# Substitutions in a minibinder for a TonB C-terminal domain

An arginine just past the end of a target strand meets the starting binder through two salt bridges and through backbone hydrogen bonds. It belongs to a TonB C-terminal domain-containing protein from a Verrucomicrobiota bacterium, and the binder has 78 residues.

Target sequence: MRAGRRHRTKRYLLVATLQCALFTGCQTLPPQATPGPGSTAVDAAGVQHSATDYPKGQVPWLQDLLHTLGPQYPDQERALHHEGAGRFRVKLDLRSGTVVSVSVLQSTGFKALDECAVVALARWRWKPGRWKAVDIPVRYRIGSPSAGGTPLPNS

Starting binder: MSPQERFDELVAEKDWDDLSPEEQEEVREIVREAIDAGALSRDALIQMLLEAAIFMPVGEDQELADRMNAELEELRRQ

Backbone model:
Amino acid sequence: MRAGRRHRTKRYLLVATLQCALFTGCQTLPPQATPGPGSTAVDAAGVQHSATDYPKGQVPWLQDLLHTLGPQYPDQERALHHEGAGRFRVKLDLRSGTVVSVSVLQSTGFKALDECAVVALARWRWKPGRWKAVDIPVRYRIGSPSAGGTPLPNS
Amino acid sequence: MSPQERFDELVAEKDWDDLSPEEQEEVREIVREAIDAGALSRDALIQMLLEAAIFMPVGEDQELADRMNAELEELRRQ
Repeated sequence: MRAGRRHRTKRYLLVATLQCALFTGCQTLPPQATPGPGSTAVDAAGVQHSATDYPKGQVPWLQDLLHTLGPQYPDQERALHHEGAGRFRVKLDLRSGTVVSVSVLQSTGFKALDECAVVALARWRWKPGRWKAVDIPVRYRIGSPSAGGTPLPNS
Repeated sequence: MSPQERFDELVAEKDWDDLSPEEQEEVREIVREAIDAGALSRDALIQMLLEAAIFMPVGEDQELADRMNAELEELRRQ
């Protein structure tokens, strides 16, 4: 079933020892990347890892994080009820563990939310020498009581 | 069981949306207490805050998110 796309994906895969499908924004990612802790990473040797391959609390690239910053949820986006889930690739400088770039693998559906995630992730830092790239899911949701989010009418 | 062990249990097998409202509040309370009480080691607290930041949607609890960011920034300076 992976070959259900017309001919476009096949031209692309015949030389994809570089995993270009993941870096070029092609639709090779499964439709539902595992939500957190559904992070993935590429190690220094170029091998891809999934958080599901590790026991809980032992995901190596999460243990190797030195600094993070949570994305901001802009008041204007919240007022417009813009919510969504995205996935972002954080490319690292192996020598410093600092972020070289952040690209959008899957948009939240709203450019402003994507940009806030990118800005925040760009300030993250990892232990040097271990990871070339880390894919991070980010979800935006307005905090409301899901079971009774509308204010009760006074009967 | 310790609050850290309970946190790990809650976040390990389900997405945030799959937790009951009571379980969601339990996660928030564990994180708040970890920040306030300072009982965890630096590395354990960093790890919990990082896992919570990935697990919880942005905007679910903005006050807690701001506290988590402030604590991570403080821990970074150490």

All structures and affinity changes here are predictions, with no measurements behind them. Each variant is built from and compared with the reference, the best design so far. Substitutions always refer to the binder.

## D15Y and N69H

What happens when two polar side chains become rings?

Result: Predicted affinity decreases sharply. In the reference, binder D15 lies against target P35, and binder N69 hydrogen-bonds to the backbone of target G70. The rings may fit these loop contacts poorly, but the variant has no reliable pose and neither substitution can be singled out.

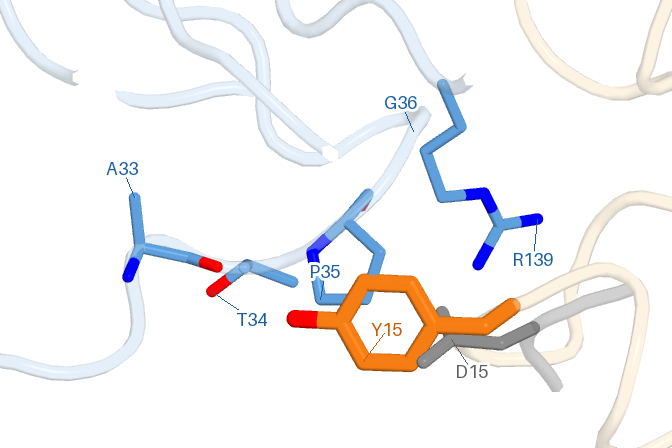
D15Y on the reference pose near target P35 and G36, with the old side chain gray, the new one orange and target residues blue. The close-ups each come from a single predicted structure, whose polar contacts are dashed; the description keeps to bonds found in a majority of the models.

## D17T

Can threonine replace this loop aspartate?

Result: There is a large decrease in predicted affinity, and the binder cannot be placed with confidence. Binder D17 forms a salt bridge with target R141. Neutral threonine cannot, which suggests that the negative charge matters.

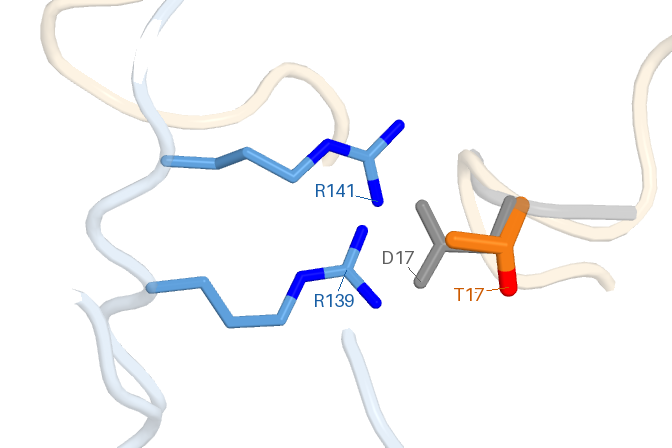
D17T on the reference pose, beside target R139 and R141.

## V58A

What does trimming this loop valine do?

Result: Predicted affinity decreases steeply. Binder V58 nestles against target P71, R139 and Y140 while its backbone pairs with target R139 and R141. No dependable pose emerges, perhaps because alanine removes the nonpolar packing that supports this pairing.

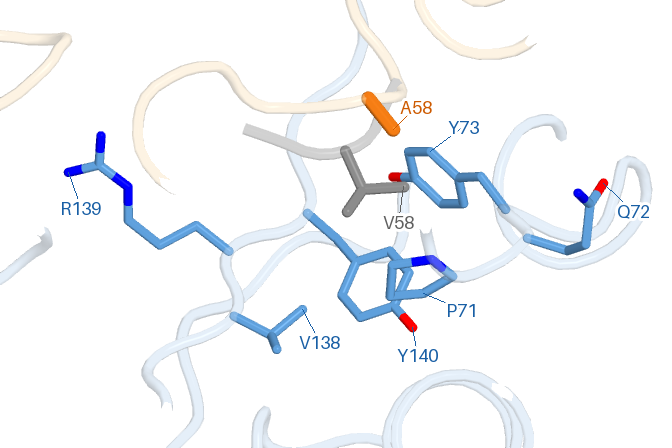
V58A on the reference pose, among target P71, R139 and Y140.

## A53M

How does a longer side chain fare in helix 3?

Result: Predicted affinity increases, and this variant becomes the reference. Binder A53 has no consistent contact, whereas methionine reaches target T68, L69 and G70, probably filling unused space. As the pose shifts, binder N69 adds packing on target G70 and binder E73 on target L69, while binder D15 leaves target P35.

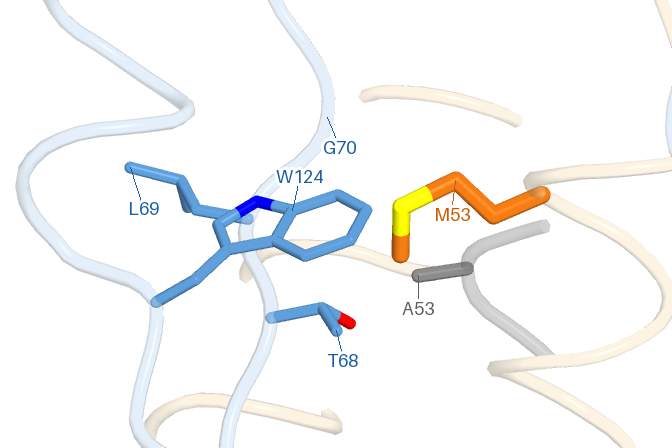
A53M with target T68, L69, G70 and W124.

## G59S and E73M

What follows from replacing a loop glycine and a helix 4 glutamate?

Result: The pair greatly decreases predicted affinity, leaving no reliable pose. The backbone of binder G59 hydrogen-bonds to target R78 and G143, and binder E73 forms a salt bridge with target R123. Serine may strain the loop and methionine removes the charge, so either could be responsible.

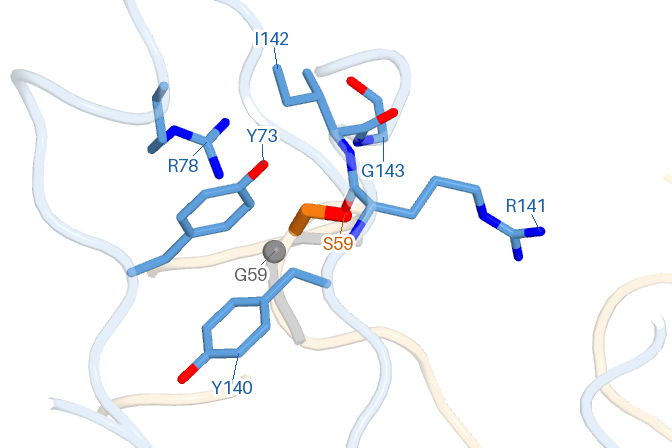
G59S on the reference pose, near target R78, R141 and G143.

## N69Q

What does lengthening this amide by one carbon do?

Result: Predicted affinity decreases sharply. Binder N69 touches target L69 and G70 and hydrogen-bonds to the G70 backbone. Glutamine's extra reach may not suit this reference's geometry, though the variant's placement is too uncertain to tell.

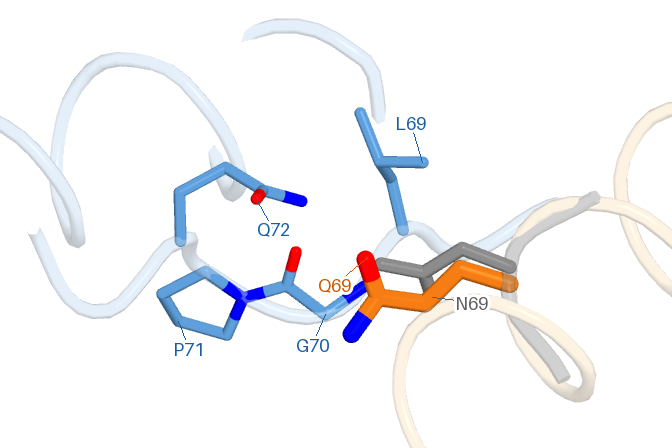
N69Q on the reference pose, next to target L69 and G70.

## V11I

Does a slightly larger side chain in helix 1 make a difference?

Result: Predicted affinity is essentially unchanged, so the reference stays. The pose shifts, but neither valine nor isoleucine keeps a contact with the target.

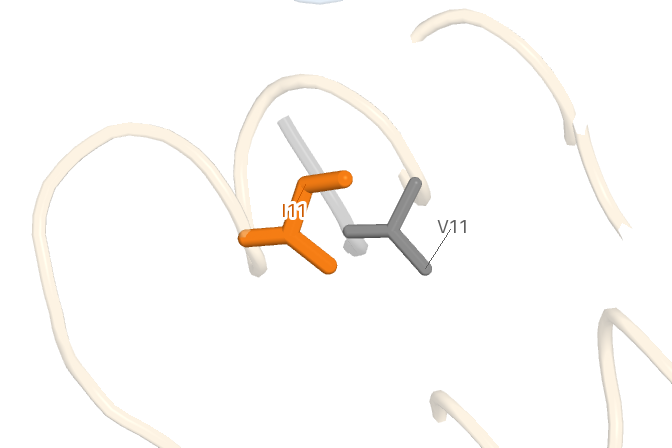
V11I, with no target residue close enough to be drawn.

## V11P

And proline at the same position?

Result: A large decrease in predicted affinity follows, with no trustworthy pose. Binder V11 has no stable target contact to lose. Proline lacks a backbone NH and may instead distort helix 1.

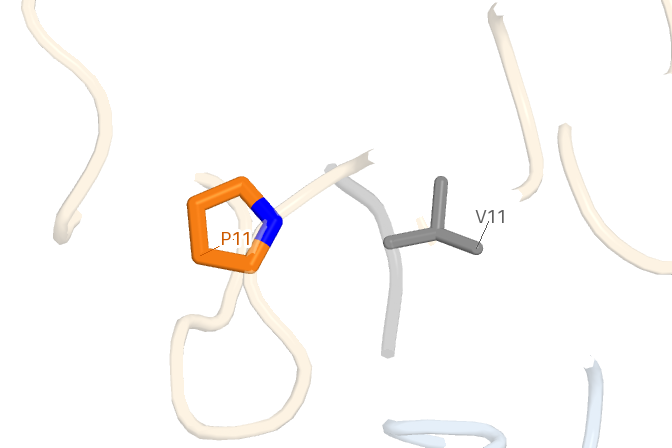
V11P on the reference pose, with no target residue near enough to show.

## V11T and I54L

What do a hydroxyl in helix 1 and different branching in helix 3 bring?

Result: Predicted affinity increases, and both substitutions enter the reference. In a shifted pose, binder T11 gains a backbone hydrogen bond to target K56, a contact valine lacks. Binder L54 rests on target L62, as isoleucine does, and may fit that nonpolar surface better. Their contributions cannot be separated.

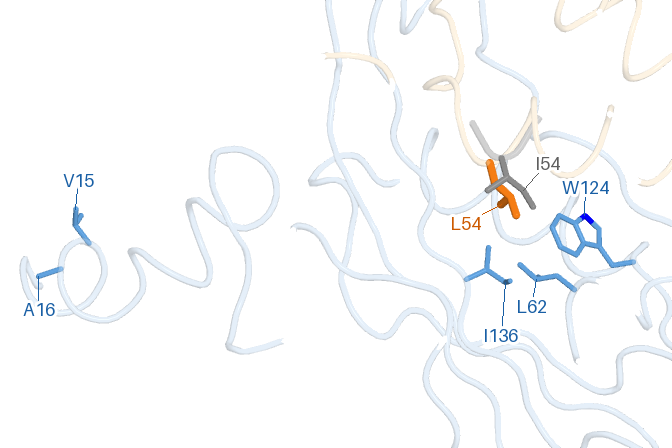
I54L with target L62, W124 and I136.

## Q62A

Can alanine stand in for this helix 4 glutamine?

Result: Predicted affinity decreases greatly, and the binder's position becomes uncertain. Binder Q62 hydrogen-bonds to target R78. Alanine has no side-chain acceptor to offer the arginine, a plausible cause.

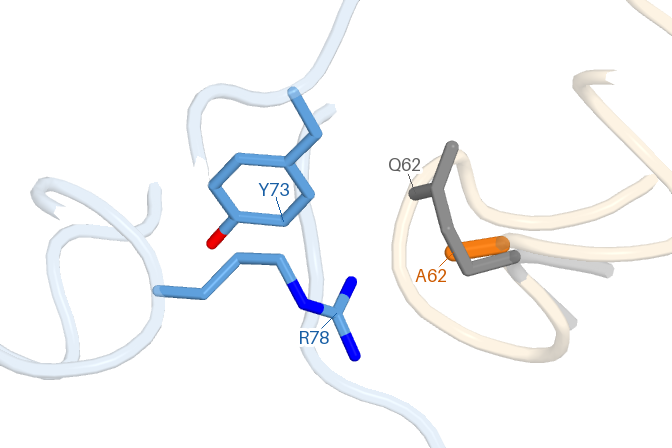
Q62A on the reference pose, near target Y73 and R78.

## P57Q

What if the loop proline becomes glutamine?

Result: The substitution brings a steep decrease in predicted affinity and no reliable pose. Binder P57 lies against target R139 and R141. Its rigid ring probably also shapes the neighbouring backbone for pairing with the target, which flexible glutamine would do less well.

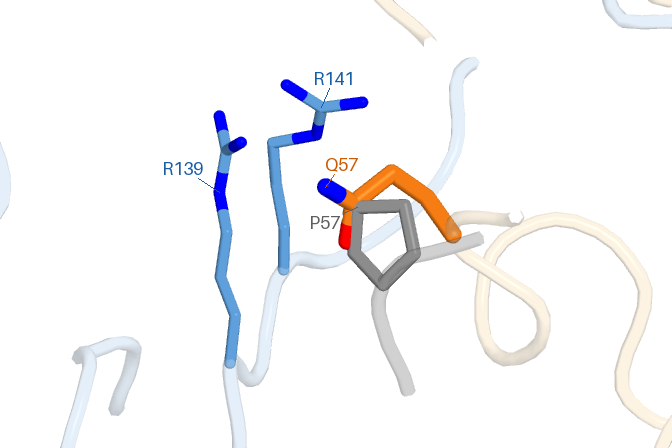
P57Q on the reference pose, beside target R139 and R141.

## A12L and L50R

How do added bulk in helix 1 and a charge in helix 3 fare?

Result: Predicted affinity decreases sharply, with no confident placement. Binder A12 only grazes target K56, while binder L50 sits among target L62, L65, T68 and W124. Arginine in that largely nonpolar patch is the likelier problem, but neither substitution is tested alone.

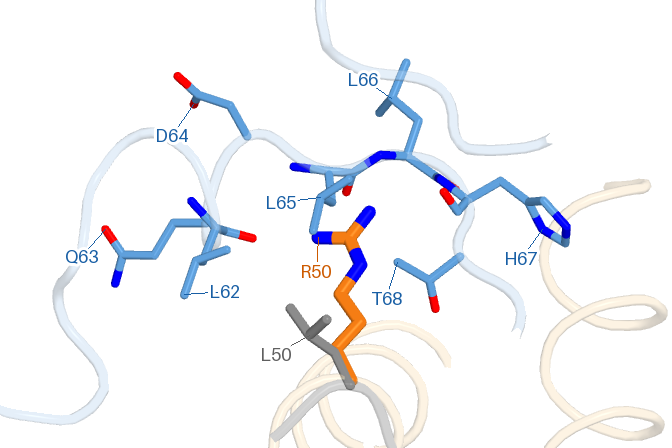
L50R on the reference pose, near target L62, L65 and T68.

## E25P

What does proline do in helix 2?

Result: Predicted affinity shows a large decrease, and the pose is unresolved. Binder E25 merely brushes target A147, so disruption of the helix seems a better explanation than a lost contact.

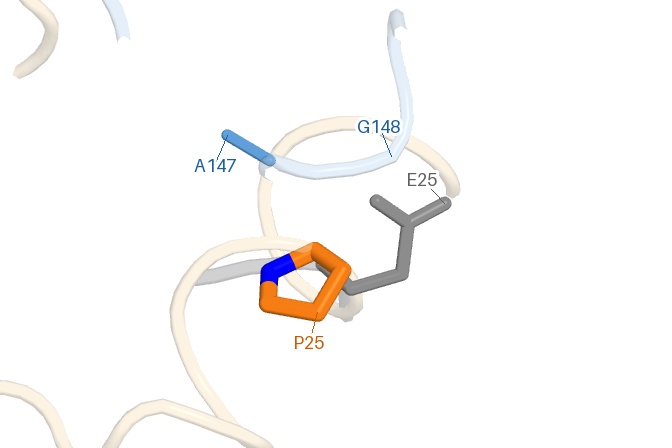
E25P on the reference pose, near target A147 and G148.

## D8Y

What happens when a helix 1 aspartate becomes tyrosine?

Result: Predicted affinity increases, giving a new reference. Binder D8 has no lasting contact, but tyrosine lies against target K56 and G57, where its broad ring plausibly covers more loop surface. The pose shifts, and binder D15, G59 and R76 gain contacts with target P35, R78 and L66, respectively. Binder L50, M53 and V58 each lose one packing partner.

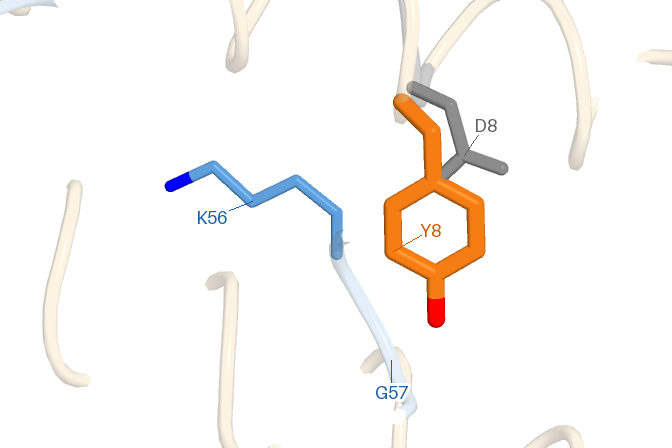
D8Y near target K56 and G57, with the old binder laid onto the new pose.

## A39S and I46R

What comes of making a loop alanine and a helix 3 isoleucine polar?

Result: Predicted affinity holds about level, and the reference is retained. Neither original residue has a regular target contact, nor does serine. Binder R46 hydrogen-bonds to the backbone of target L65, and binder D15 and L54 gain contacts with target R139 and W124, respectively. However, the shifted pose separates binder R76 from target T68 and binder D15 from target P35, so gains and losses may cancel.

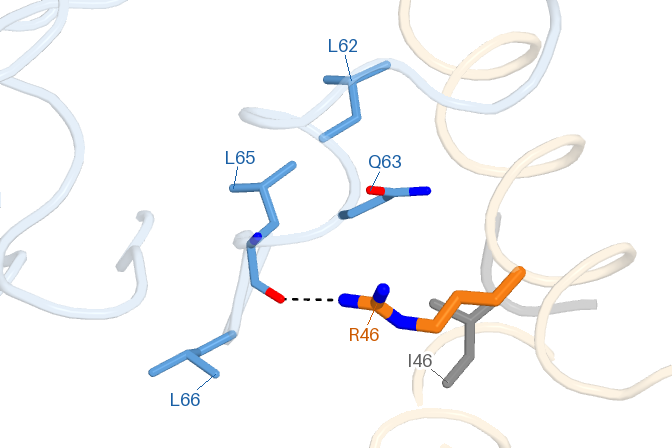
I46R with target L62, Q63, L65 and L66.

## M53K

Can lysine take the place of methionine?

Result: Predicted affinity decreases greatly. Binder M53 now packs against target T68 and W124, whereas lysine scarcely reaches T68 and the binder adopts a different pose. The lengths are similar, so the charged tip probably suits this patch poorly.

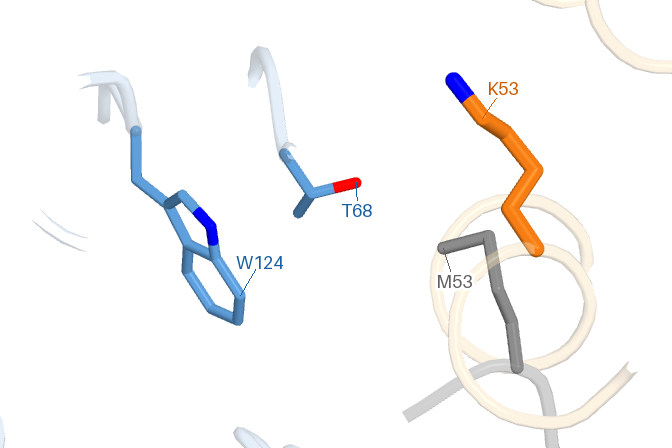
M53K beside target T68 and W124.

## Q4A and M53L

What about leucine there, together with alanine in helix 1?

Result: Predicted affinity decreases. Binder position 4 has no persistent contact either way, while leucine loses methionine's packing on target T68 and W124. Binder E51 also loses a salt bridge with target K56, though binder D15 gains one with target R139. Leucine's shorter, branched shape is a likely cause, but Q4A may contribute.

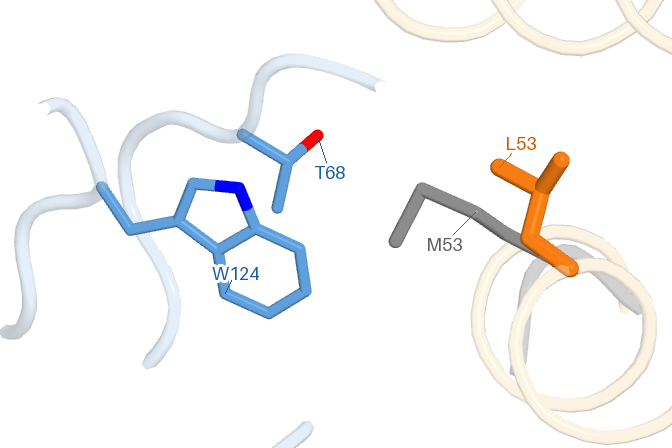
M53L beside target T68 and W124.

## R28W

How does tryptophan fare in place of a helix 2 arginine?

Result: There is a steep decrease in predicted affinity, and no dependable pose. Binder R28 makes no consistent target contact, so the contacts do not explain this outcome.

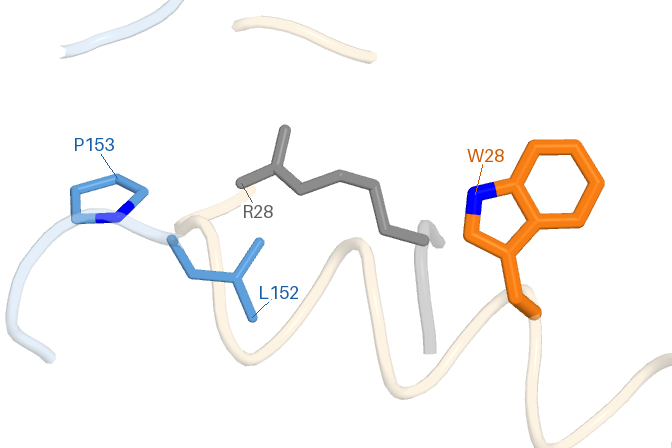
R28W on the reference pose, near target L152 and P153.

## S2T and N69Q

What does N69Q do in the current reference, paired with threonine near the N-terminus?

Result: Predicted affinity increases, and both substitutions are kept. Binder position 2 stays out of steady contact. By now binder N69 only skims target G70, while glutamine hydrogen-bonds to the backbone of target T68. Since N69Q fares badly earlier, the intervening pose shifts may have made its longer reach useful, although a role for S2T cannot be excluded.

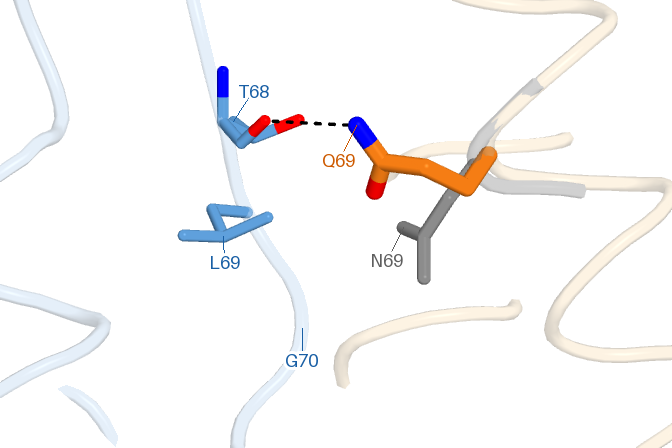
N69Q with target T68, L69 and G70.

## The final design

The best design overall carries S2T, D8Y, V11T, A53M, I54L and N69Q. Its predicted affinity shows a large increase over the start, and its interface is modelled with confidence.

Final binder: MTPQERFYELTAEKDWDDLSPEEQEEVREIVREAIDAGALSRDALIQMLLEAMLFMPVGEDQELADRMQAELEELRRQ

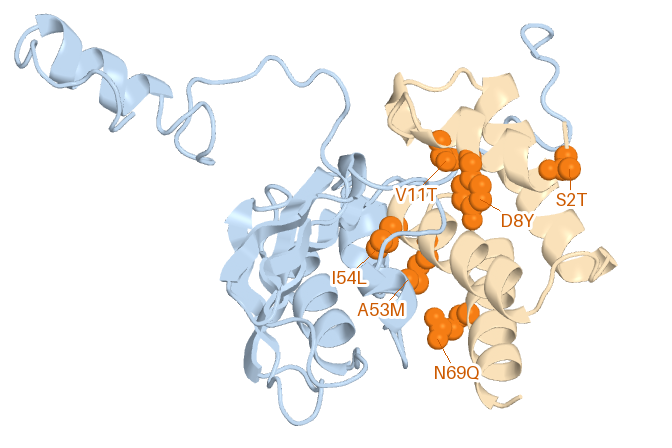
The final complex, with the target pale blue, the binder pale orange and side chains that differ from the start as orange spheres.

## What this target wants

The predictions favor a binder loop that pairs its backbone with target R139, R141 and G143. Rigid P57, nonpolar V58 and flexible G59 shape this binder loop, while acidic binder D17 and E60 complement target R141.

They also favor nonpolar side chains on binder helix 3: L50 against target L65, L54 against target L62 and I136, and a long, uncharged M53 against target T68 and W124. At the edges, an aromatic ring at binder position 8 suits target K56 and G57. Glutamine is preferred to alanine at binder position 62, while the best amide length at binder position 69 appears to depend on the surrounding design.

The predictions argue against shrinking binder V58, neutralizing binder D17, replacing binder P57 with glutamine, putting positive charge into the nonpolar patch, or inserting proline into helices 1 and 2. Even a position without target contacts, such as binder R28, may not tolerate a drastic substitution.